Biochemist: How does a nanobody grip a surface where greasy side chains lie among acids and bases, and where strands offer bare backbone? That is the problem at this site on a mycobacterial HypC/HybG/HupF family hydrogenase formation chaperone.

The target is: MCLGIPGQVVRMLDGYNDQVALVDVVGEHRKVNVGMLPEETFAPGDWVIIHMGFVVEKTDKAGAEEAMAGLKLMGSGGGEPEGIN

The starting nanobody, numbered sequentially along its chain, is: QVQLVESGGGLVQAGGSLRLSCAASGNISSIINVGWYRQTPGSQRELVATIYIDRRTGAGNTNYVDSVKGRFTISGDNAKNTVYLQMSSLKPEDTAVYYCNLMNLDTPSPYVPSYWGQGTQVTVSS

Backbone model:
Amino acid sequence: MCLGIPGQVVRMLDGYNDQVALVDVVGEHRKVNVGMLPEETFAPGDWVIIHMGFVVEKTDKAGAEEAMAGLKLMGSGGGEPEGIN
Amino acid sequence: QVQLVESGGGLVQAGGSLRLSCAASGNISSIINVGWYRQTPGSQRELVATIYIDRRTGAGNTNYVDSVKGRFTISGDNAKNTVYLQMSSLKPEDTAVYYCNLMNLDTPSPYVPSYWGQGTQVTVSS
């Protein structure tokens, strides 16, 4: 598993049966699938780790900062930056 | 292309109030999300509050992070293309540069066109 990309939840999007969130990914905004974590809830401001267009982990600010630091250390981001639903 | 201009920041005593404004111009879609974010040196930019707006009806839906609920209010003025953040009961930990973000949501793409302002400093002294 490549390193995931950190992001912050902006809101859940209507019309996707609670499967899609609007996420701030390092200043860029994307629609990201949350369906891999069906027991989790996602509120505005929550920190997440994204891989291939899916949220794979719910984390906190410190965890998001560590994930970003890890991506910079590896020089490539690890995961697919264009990951989409 | 969308441009955002933030204003209203400044120095205020703990317990005080400020109102930030975010004036938008350019090619703004019918459905948007406008958010206020804040950033301290050495940290990631964090969401503070957001408003989802259907500009055709003027309807808006607001959300807040827990740390500002009950103290901050986000609102929109569709006629002026401006979103406000009313900040009350300010605390020293609210000190940050505040940025406005606008997303054009009327798109089929998972990549959402979004735009950032230059930021406005808010300093809360104890």
């Amino acid at each position: 598993m490549c390193l995931g990309i950190p992001g912050q939840v902006v809101r859940m999007l209507d019309g996707y049966n609670d499967q899609v969130a609007l996420v701030d990914v390092v200043g860029e905004h994307r629609k990201v699938n949350v369906g891999m974590l069906p027991e989790e809830t996602f509120a505005p401001g929550d920190w997440v780790i994204i891989h291939m267009g899916f949220v794979v982990e719910k984390t906190d600010k410190a965890g998001a900062e560590e994930a970003m630091a890890g991506l910079k250390l590896m020089g490539s981001g690890g995961g697919e930056p264009e990951g989409i639903n | 292309q969308v441009q955002l201009v933030e204003s209203g920041g400044g120095l205020v005593q703990a317990g005080g109030s400020l109102r930030l404004s975010c004036a938008a111009s350019g090619n703004i879609s019918s459905i948007i999300n406008v958010g206020w974010y804040r950033q301290t040196p050495g940290s990631q930019r964090e969401l503070v509050a957001t408003i989802y707006i259907d500009r055709r009806t003027g309807a808006g839906n607001t959300n807040y992070v827990d740390s500002v609920k009950g103290r901050f209010t986000i609102s929109g003025d569709n006629a002026k293309n401006t979103v406000y953040l009313q900040m009350s009961s300010l605390k020293p930990e609210d000190t940050a540069v505040y940025y406005c973000n606008l997303m054009n949501l009327d798109t089929p793409s998972p990549y959402v066109p979004s735009y950032w302002g230059q930021g406005t400093q808010v300093t809360v002294s104890s």

Structural biologist: All structures and binding effects here are computed, not measured. Initially, the binder's CDR3 pairs its backbone with target H29 and K31 and packs against target L22. CDR2 meets target V10 and R11, while the framework reaches target W47 and K61.

Biochemist: With that design as the baseline, what do the binder edits N33->R, Y52->R, P110->K and Y111->S do?

Structural biologist: The design ranks worse. No reliable pose emerges, so new contacts are unknown. N33 and Y52 originally rest on target L22 and R11, P110 pairs with target K31, and Y111 lies against target R30. Adding positive charge near those basic residues may cause repulsion.

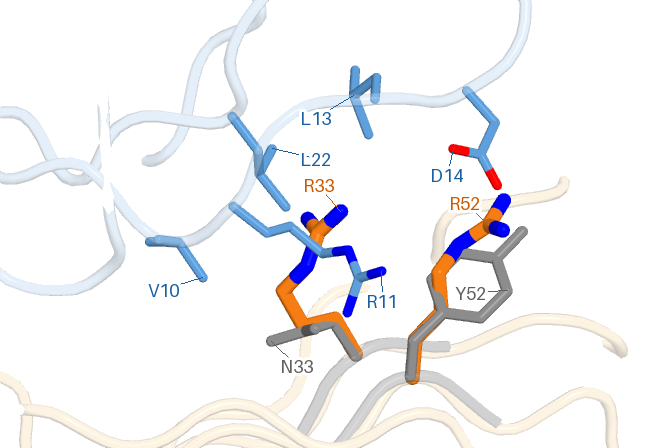
N33->R and Y52->R are overlaid on the earlier pose near target R11 and L22, with old side chains gray, new ones orange and target residues blue. In every panel, a dashed line is a polar contact in that particular model; the discussion ignores those that don't recur across predictions.

Biochemist: What about I28->L, I51->Q and Y111->F?

Structural biologist: The calculation favors them, and they enter the baseline. Binder positions 28 and 51 make no steady target contact before or after. The ring at 111 loses its hydroxyl but still packs on target R30, so the contacts don't explain the gain.

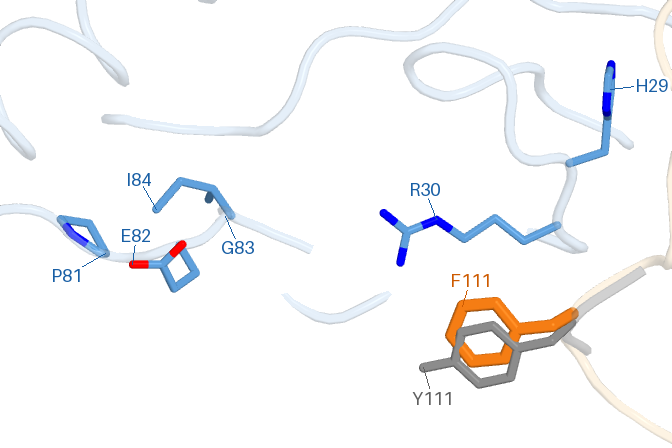
Y111->F is shown with target H29 and R30.

Biochemist: And D106->N with F111->Y?

Structural biologist: That pair is predicted to impair binding. Neither residue at binder position 106 engages the target steadily, and tyrosine meets target R30 as phenylalanine does. Either the lost charge or the restored hydroxyl could be responsible.

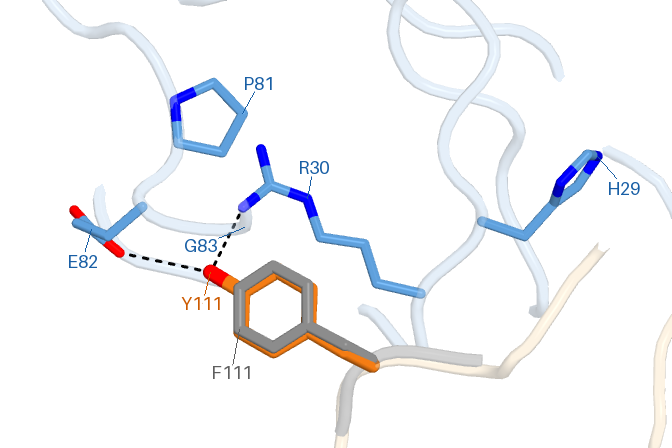
F111->Y appears beside target H29 and R30.

Biochemist: Suppose F111->Y comes with T50->I.

Structural biologist: The design ranks far worse, and its placement becomes uncertain. In the baseline, CDR2's T50 sits against target V10. Isoleucine is larger and lacks the hydroxyl, so crowding is plausible, though the ring edit clouds the comparison.

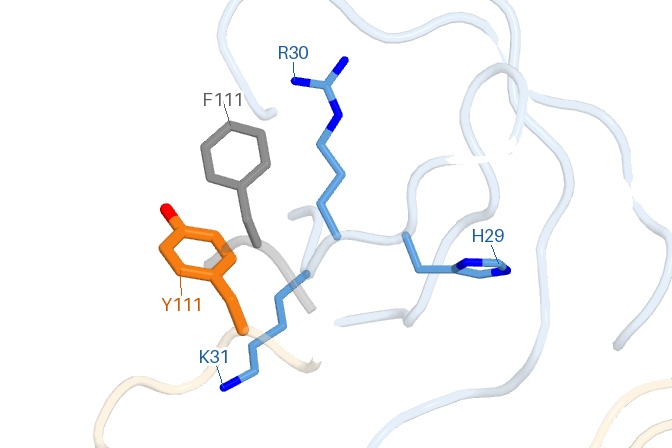
F111->Y is superimposed on the earlier pose near target R30 and K31.

Biochemist: How do Y52->E and P110->V fare?

Structural biologist: They are computed to be strongly favorable, and both are carried forward. Where tyrosine only packs on target R11, E52 adds a salt bridge, despite the like charge of target D14 nearby. V110 keeps proline's backbone hydrogen bond with target K31, while binder L105 loses its packing on target L22. The charge pairing is an appealing explanation, but valine may contribute too.

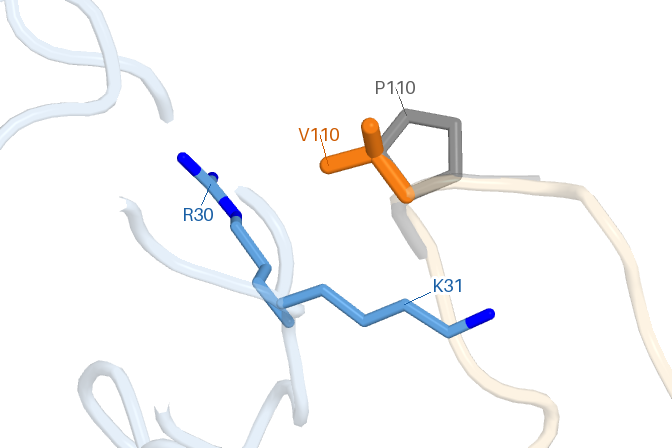
P110->V is drawn with target R30 and K31.

Biochemist: From there, what happens with I53->Y, S109->D and F111->Y?

Structural biologist: The calculation disfavors them. Binder position 53 stays without a steady partner, and D109 retains serine's backbone hydrogen bond to target K31. The ring at 111 gains a hydrogen bond to target R30 but stops packing on target E28. An extra hydrogen bond does not guarantee a better design.

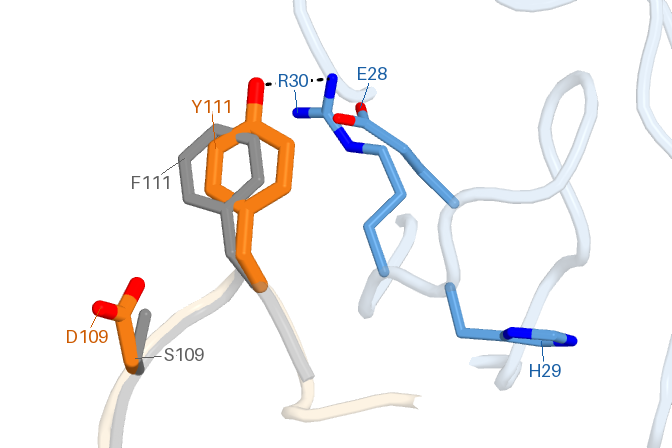
F111->Y and S109->D are seen with target E28, H29 and R30.

Biochemist: What if T107->P accompanies F111->Y?

Structural biologist: That is predicted to be very harmful. Proline preserves threonine's backbone bond to target K31, but the ring at 111 leaves target E28 and binder T50 leaves target V10. Binder I32 gains a backbone bond to target R11. Proline's restricted backbone may reshape CDR3 unhelpfully.

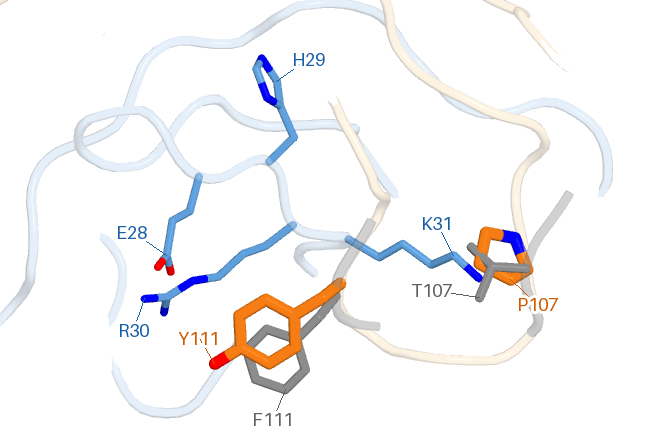
F111->Y and T107->P appear with target E28, R30 and K31.

Biochemist: And just S109->D with F111->Y?

Structural biologist: This also ranks worse. The backbone bond from 109 to target K31 survives, while tyrosine keeps target R30 and gives up target E28. So these two edits can incur a setback without I53->Y.

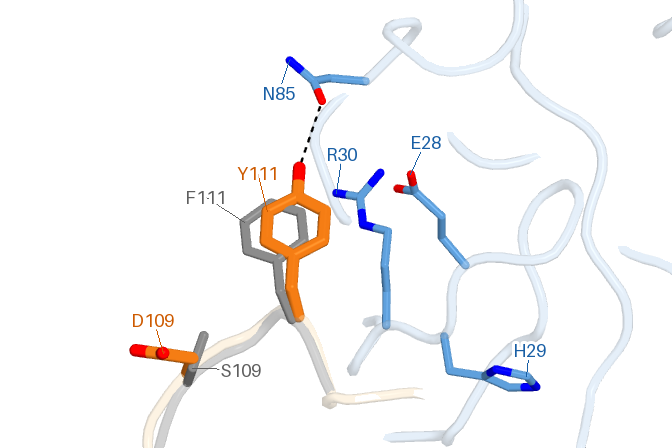
F111->Y and S109->D are displayed near target E28 and R30.

Biochemist: Consider S109->Y, V110->P, F111->Y and S114->T.

Structural biologist: The combination is heavily disfavored by the calculation. Y109 loses the backbone bond to target K31, and Y111 holds target E28 but not R30. P110 and T114 preserve the bonds to target K31 and H29, respectively, and L105 regains target L22. A bulky residue at 109 may disturb the loop's fit along this strand.

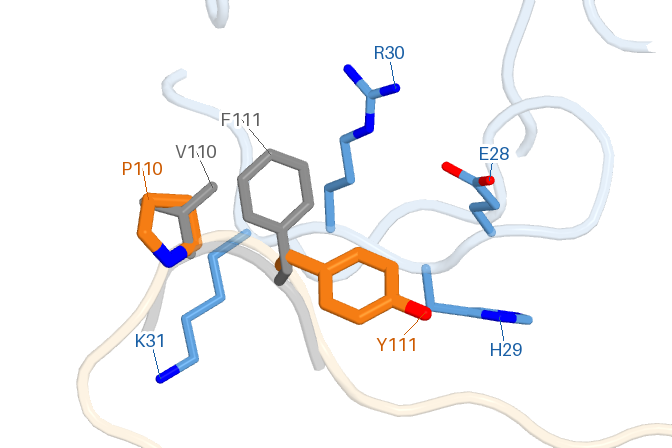
V110->P and F111->Y are pictured along target E28 through K31.

Biochemist: What comes of N33->I, Q51->I, L105->I and F111->Y?

Structural biologist: They are predicted to improve binding, giving a new baseline. I105 packs on target L22, which leucine only grazes, so its branching may suit that hydrophobic spot. I33, like asparagine, merely brushes the target, position 51 still has no steady partner, and T50 loosens from target V10. Y111 keeps both target E28 and R30, so tyrosine can work in this setting. No single edit can take the credit.

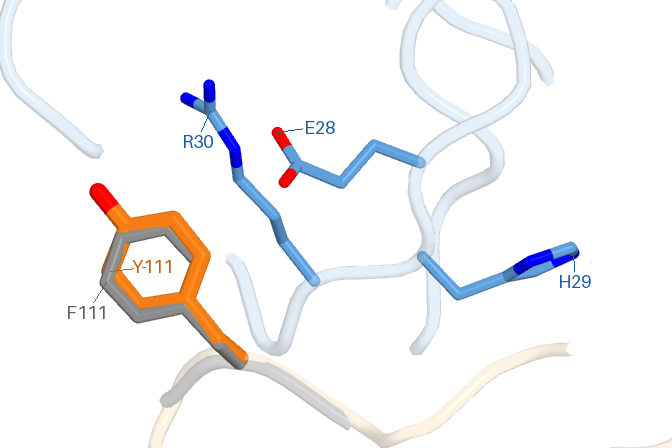
F111->Y is shown against target E28, H29 and R30.

Biochemist: How about I33->F, T50->S, T107->I and V110->G?

Structural biologist: The design ranks far worse, with no trustworthy pose. The baseline's I33 and T50 touch the target lightly, whereas T107 and V110 bond to target K31 through their backbones. Glycine could make that stretch too flexible, or phenylalanine could crowd target L22.

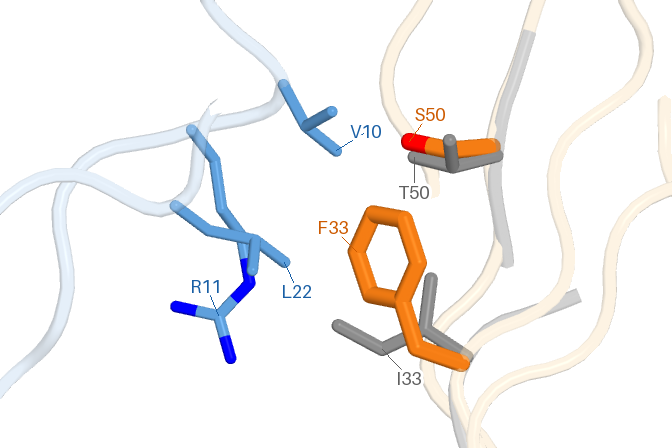
I33->F and T50->S are laid onto the earlier pose near target V10, R11 and L22.

Biochemist: And I105->L with S109->D?

Structural biologist: Together they are predicted to be harmless but no help, so the baseline stands. Leucine only skims target L22 and R11, while D109 keeps the backbone bond to target K31. Firmer packing at 105 may therefore matter only modestly, unless aspartate compensates.

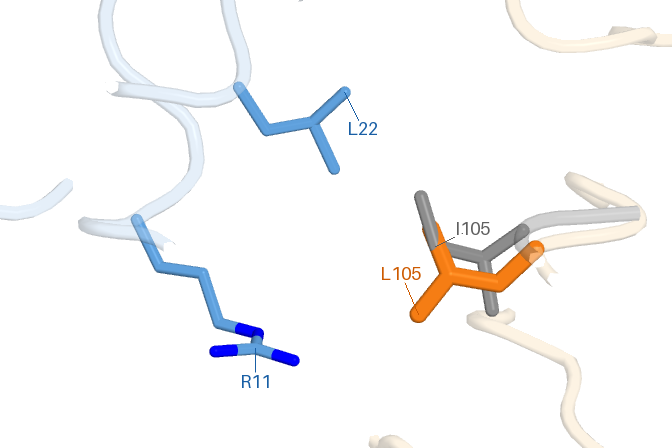
I105->L appears with target R11 and L22.

Biochemist: What do M103->L and V112->E do?

Structural biologist: They are computed to be highly unfavorable, and the complex cannot be modelled confidently. In the baseline, M103 packs on target L22 and H29, while V112 pairs with the backbone of target H29 and packs against it and K31. Burying a carboxylate there could be costly, and branched leucine may fit less well than flexible methionine.

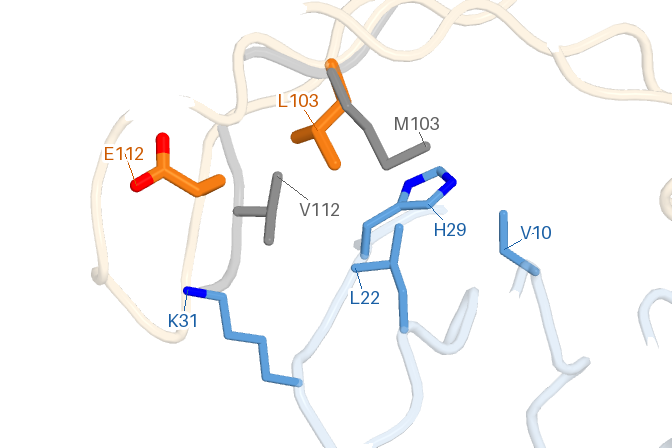
V112->E and M103->L are drawn with target L22, H29 and K31.

Biochemist: Take T107->R and V110->F.

Structural biologist: These rank worse. Both positions keep their backbone bonds to target K31, but I105 comes off target L22. Larger side chains may nudge the loop, and arginine brings positive charge near a lysine.

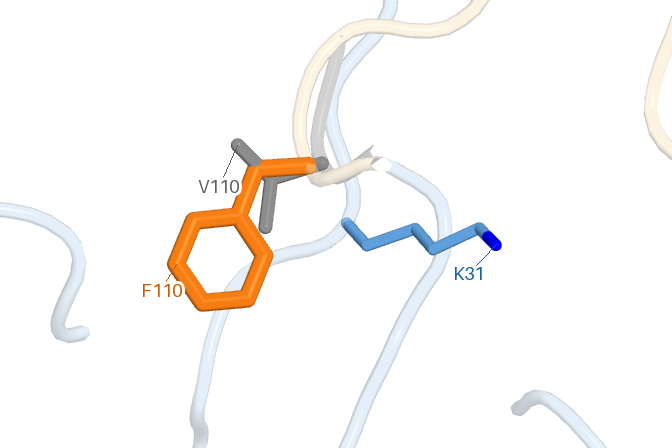
V110->F is seen beside target K31.

Biochemist: What about R56->N, P108->E and V110->P?

Structural biologist: The calculation disfavors the set. Binder position 56 has no steady contact either way, and E108, like proline, only grazes target K31, forming no salt bridge. P110 keeps the backbone pairing. Packing on target L22 passes from I105 to V112, suggesting a small loop rearrangement.

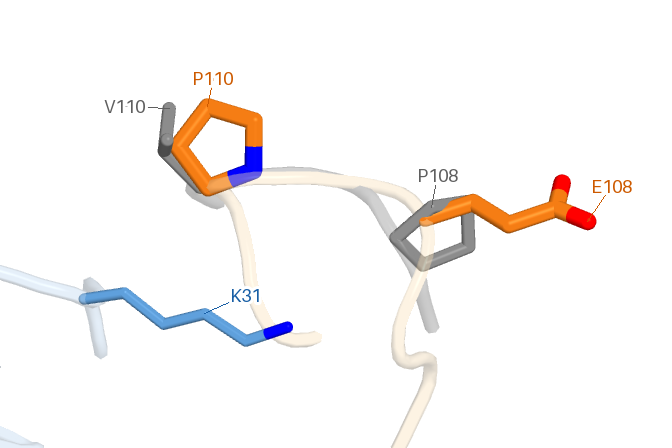
V110->P and P108->E are shown near target K31.

Biochemist: And R56->D, I105->P, P108->E and S109->Y?

Structural biologist: They are predicted to impair binding severely. P105 abandons target L22, Y109 again forfeits the backbone bond to target K31, and S114 stops packing on target H29, although V112 picks up L22. Positions 56 and 108 still offer little contact. Moving a proline within CDR3 may distort it.

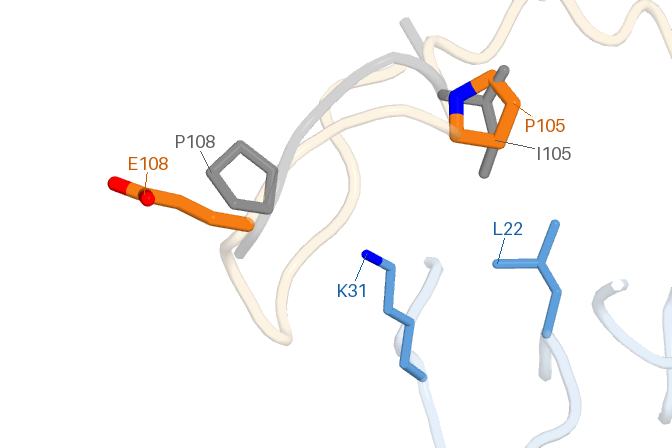
I105->P and P108->E appear with target L22 and K31.

Biochemist: How do N101->H, M103->Y, S109->D and V110->W turn out?

Structural biologist: The design ranks far worse, and no dependable pose is found. The baseline's N101 brushes target H29, M103 lies against target L22 and H29, and 109 and 110 bond to target K31. The new rings may be too bulky, and aspartate is a weaker suspect, having been tolerated alongside I105->L.

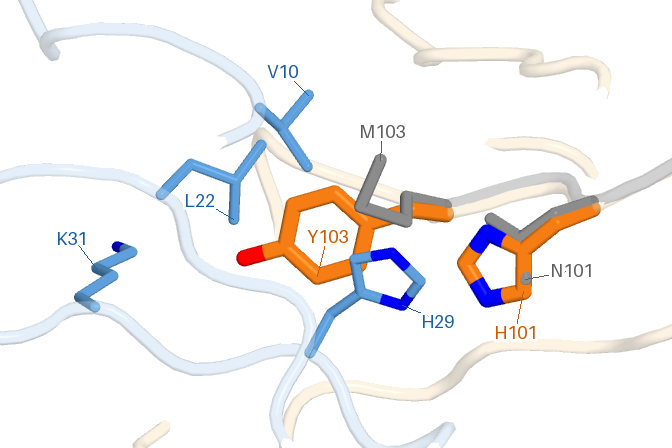
M103->Y and N101->H are overlaid on the earlier pose near target L22 and H29.

Biochemist: Suppose the edits are M103->H, Y111->E and S114->Q.

Structural biologist: They are strongly disfavored by the calculation. H103 adds a hydrogen bond to target H29 and Q114 adds one to the backbone of target G27, but E111 loses the ring's packing on target E28 and R30. The binder shifts, gaining contacts at target V10 and R11, while its Y37 releases target D24 and H29 and its Q44 releases target W47. The new polar bonds apparently cannot repay those losses.

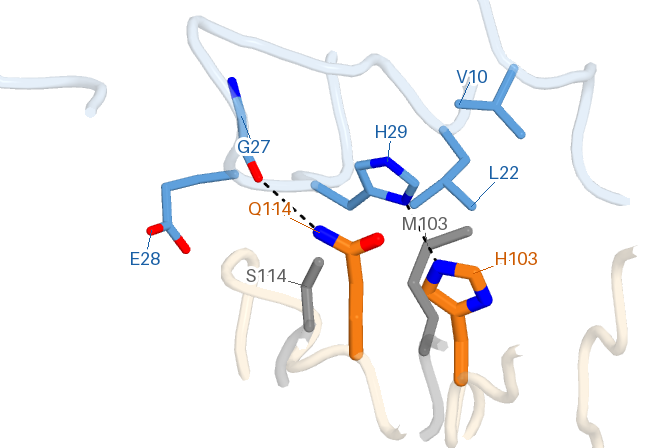
M103->H and S114->Q are pictured with target L22, G27 and H29.

Biochemist: What happens with Y111->R and V112->N?

Structural biologist: The pair is computed to be very unfavorable. R111 forms a salt bridge with target E28 but approaches the positive target R30. N112 loses valine's packing and its backbone pairing with target H29. The binder also loses S114's bond to target H29, I105's packing on target L22 and E46's on target W47. Either charge at 111 faces a like-charged neighbor, which may be why neutral rings suit it.

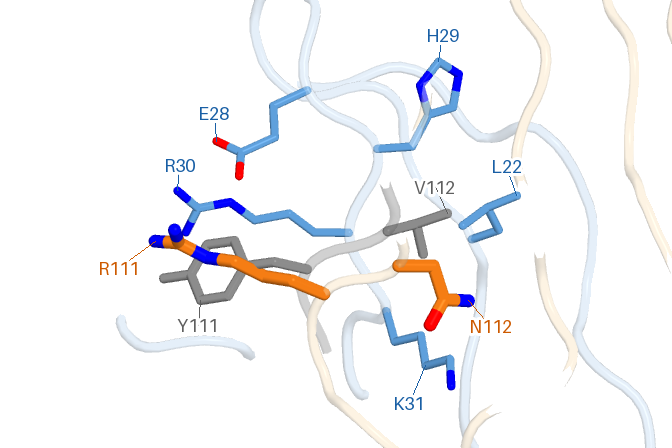
Y111->R and V112->N are drawn along target E28 through K31.

Biochemist: Which design is best overall?

Structural biologist: The baseline reached with N33->I, Q51->I, L105->I and F111->Y. It ranks far better than the start and has a confidently predicted interface. Its net edits are I28->L, N33->I, Y52->E, L105->I and P110->V.

Its sequence is: QVQLVESGGGLVQAGGSLRLSCAASGNLSSIIIVGWYRQTPGSQRELVATIEIDRRTGAGNTNYVDSVKGRFTISGDNAKNTVYLQMSSLKPEDTAVYYCNLMNIDTPSVYVPSYWGQGTQVTVSS

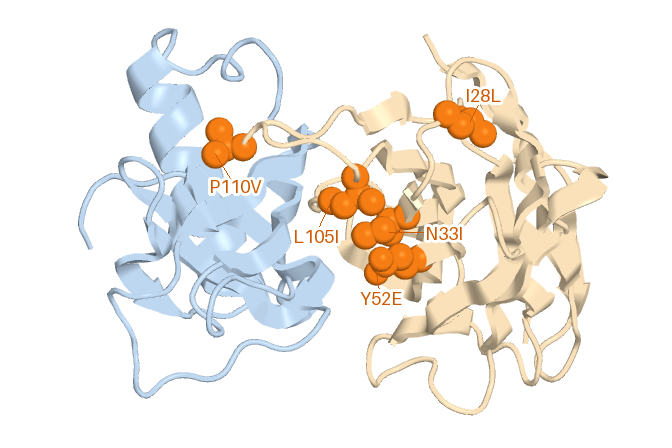
The whole final complex shows the target in pale blue, the binder in pale orange and side chains that differ from the start as orange spheres.

Biochemist: So what does this target want from a binder?

Structural biologist: The predictions favor a CDR3 whose backbone follows target H29 and K31, through T107, a small residue at 109, V110 and V112, with S114 also bonding to H29. They favor hydrophobic M103 and I105 against target L22, a neutral aromatic at 111 across target E28 and R30, and glutamate at 52 opposite target R11. The favored designs keep the framework's support: Y37 and W116 at target H29, L47 at target Q8, and E46 at target K61.

Because the edits come in groups, individual preferences remain inferences. Still, the predictions argue against replacing M103, putting polar residues at 112 or charges at 111, adding bulk at 109 or 110, and introducing proline at 105 or 107. They disfavor new hydrogen bonds or salt bridges gained at the expense of backbone pairing and packing.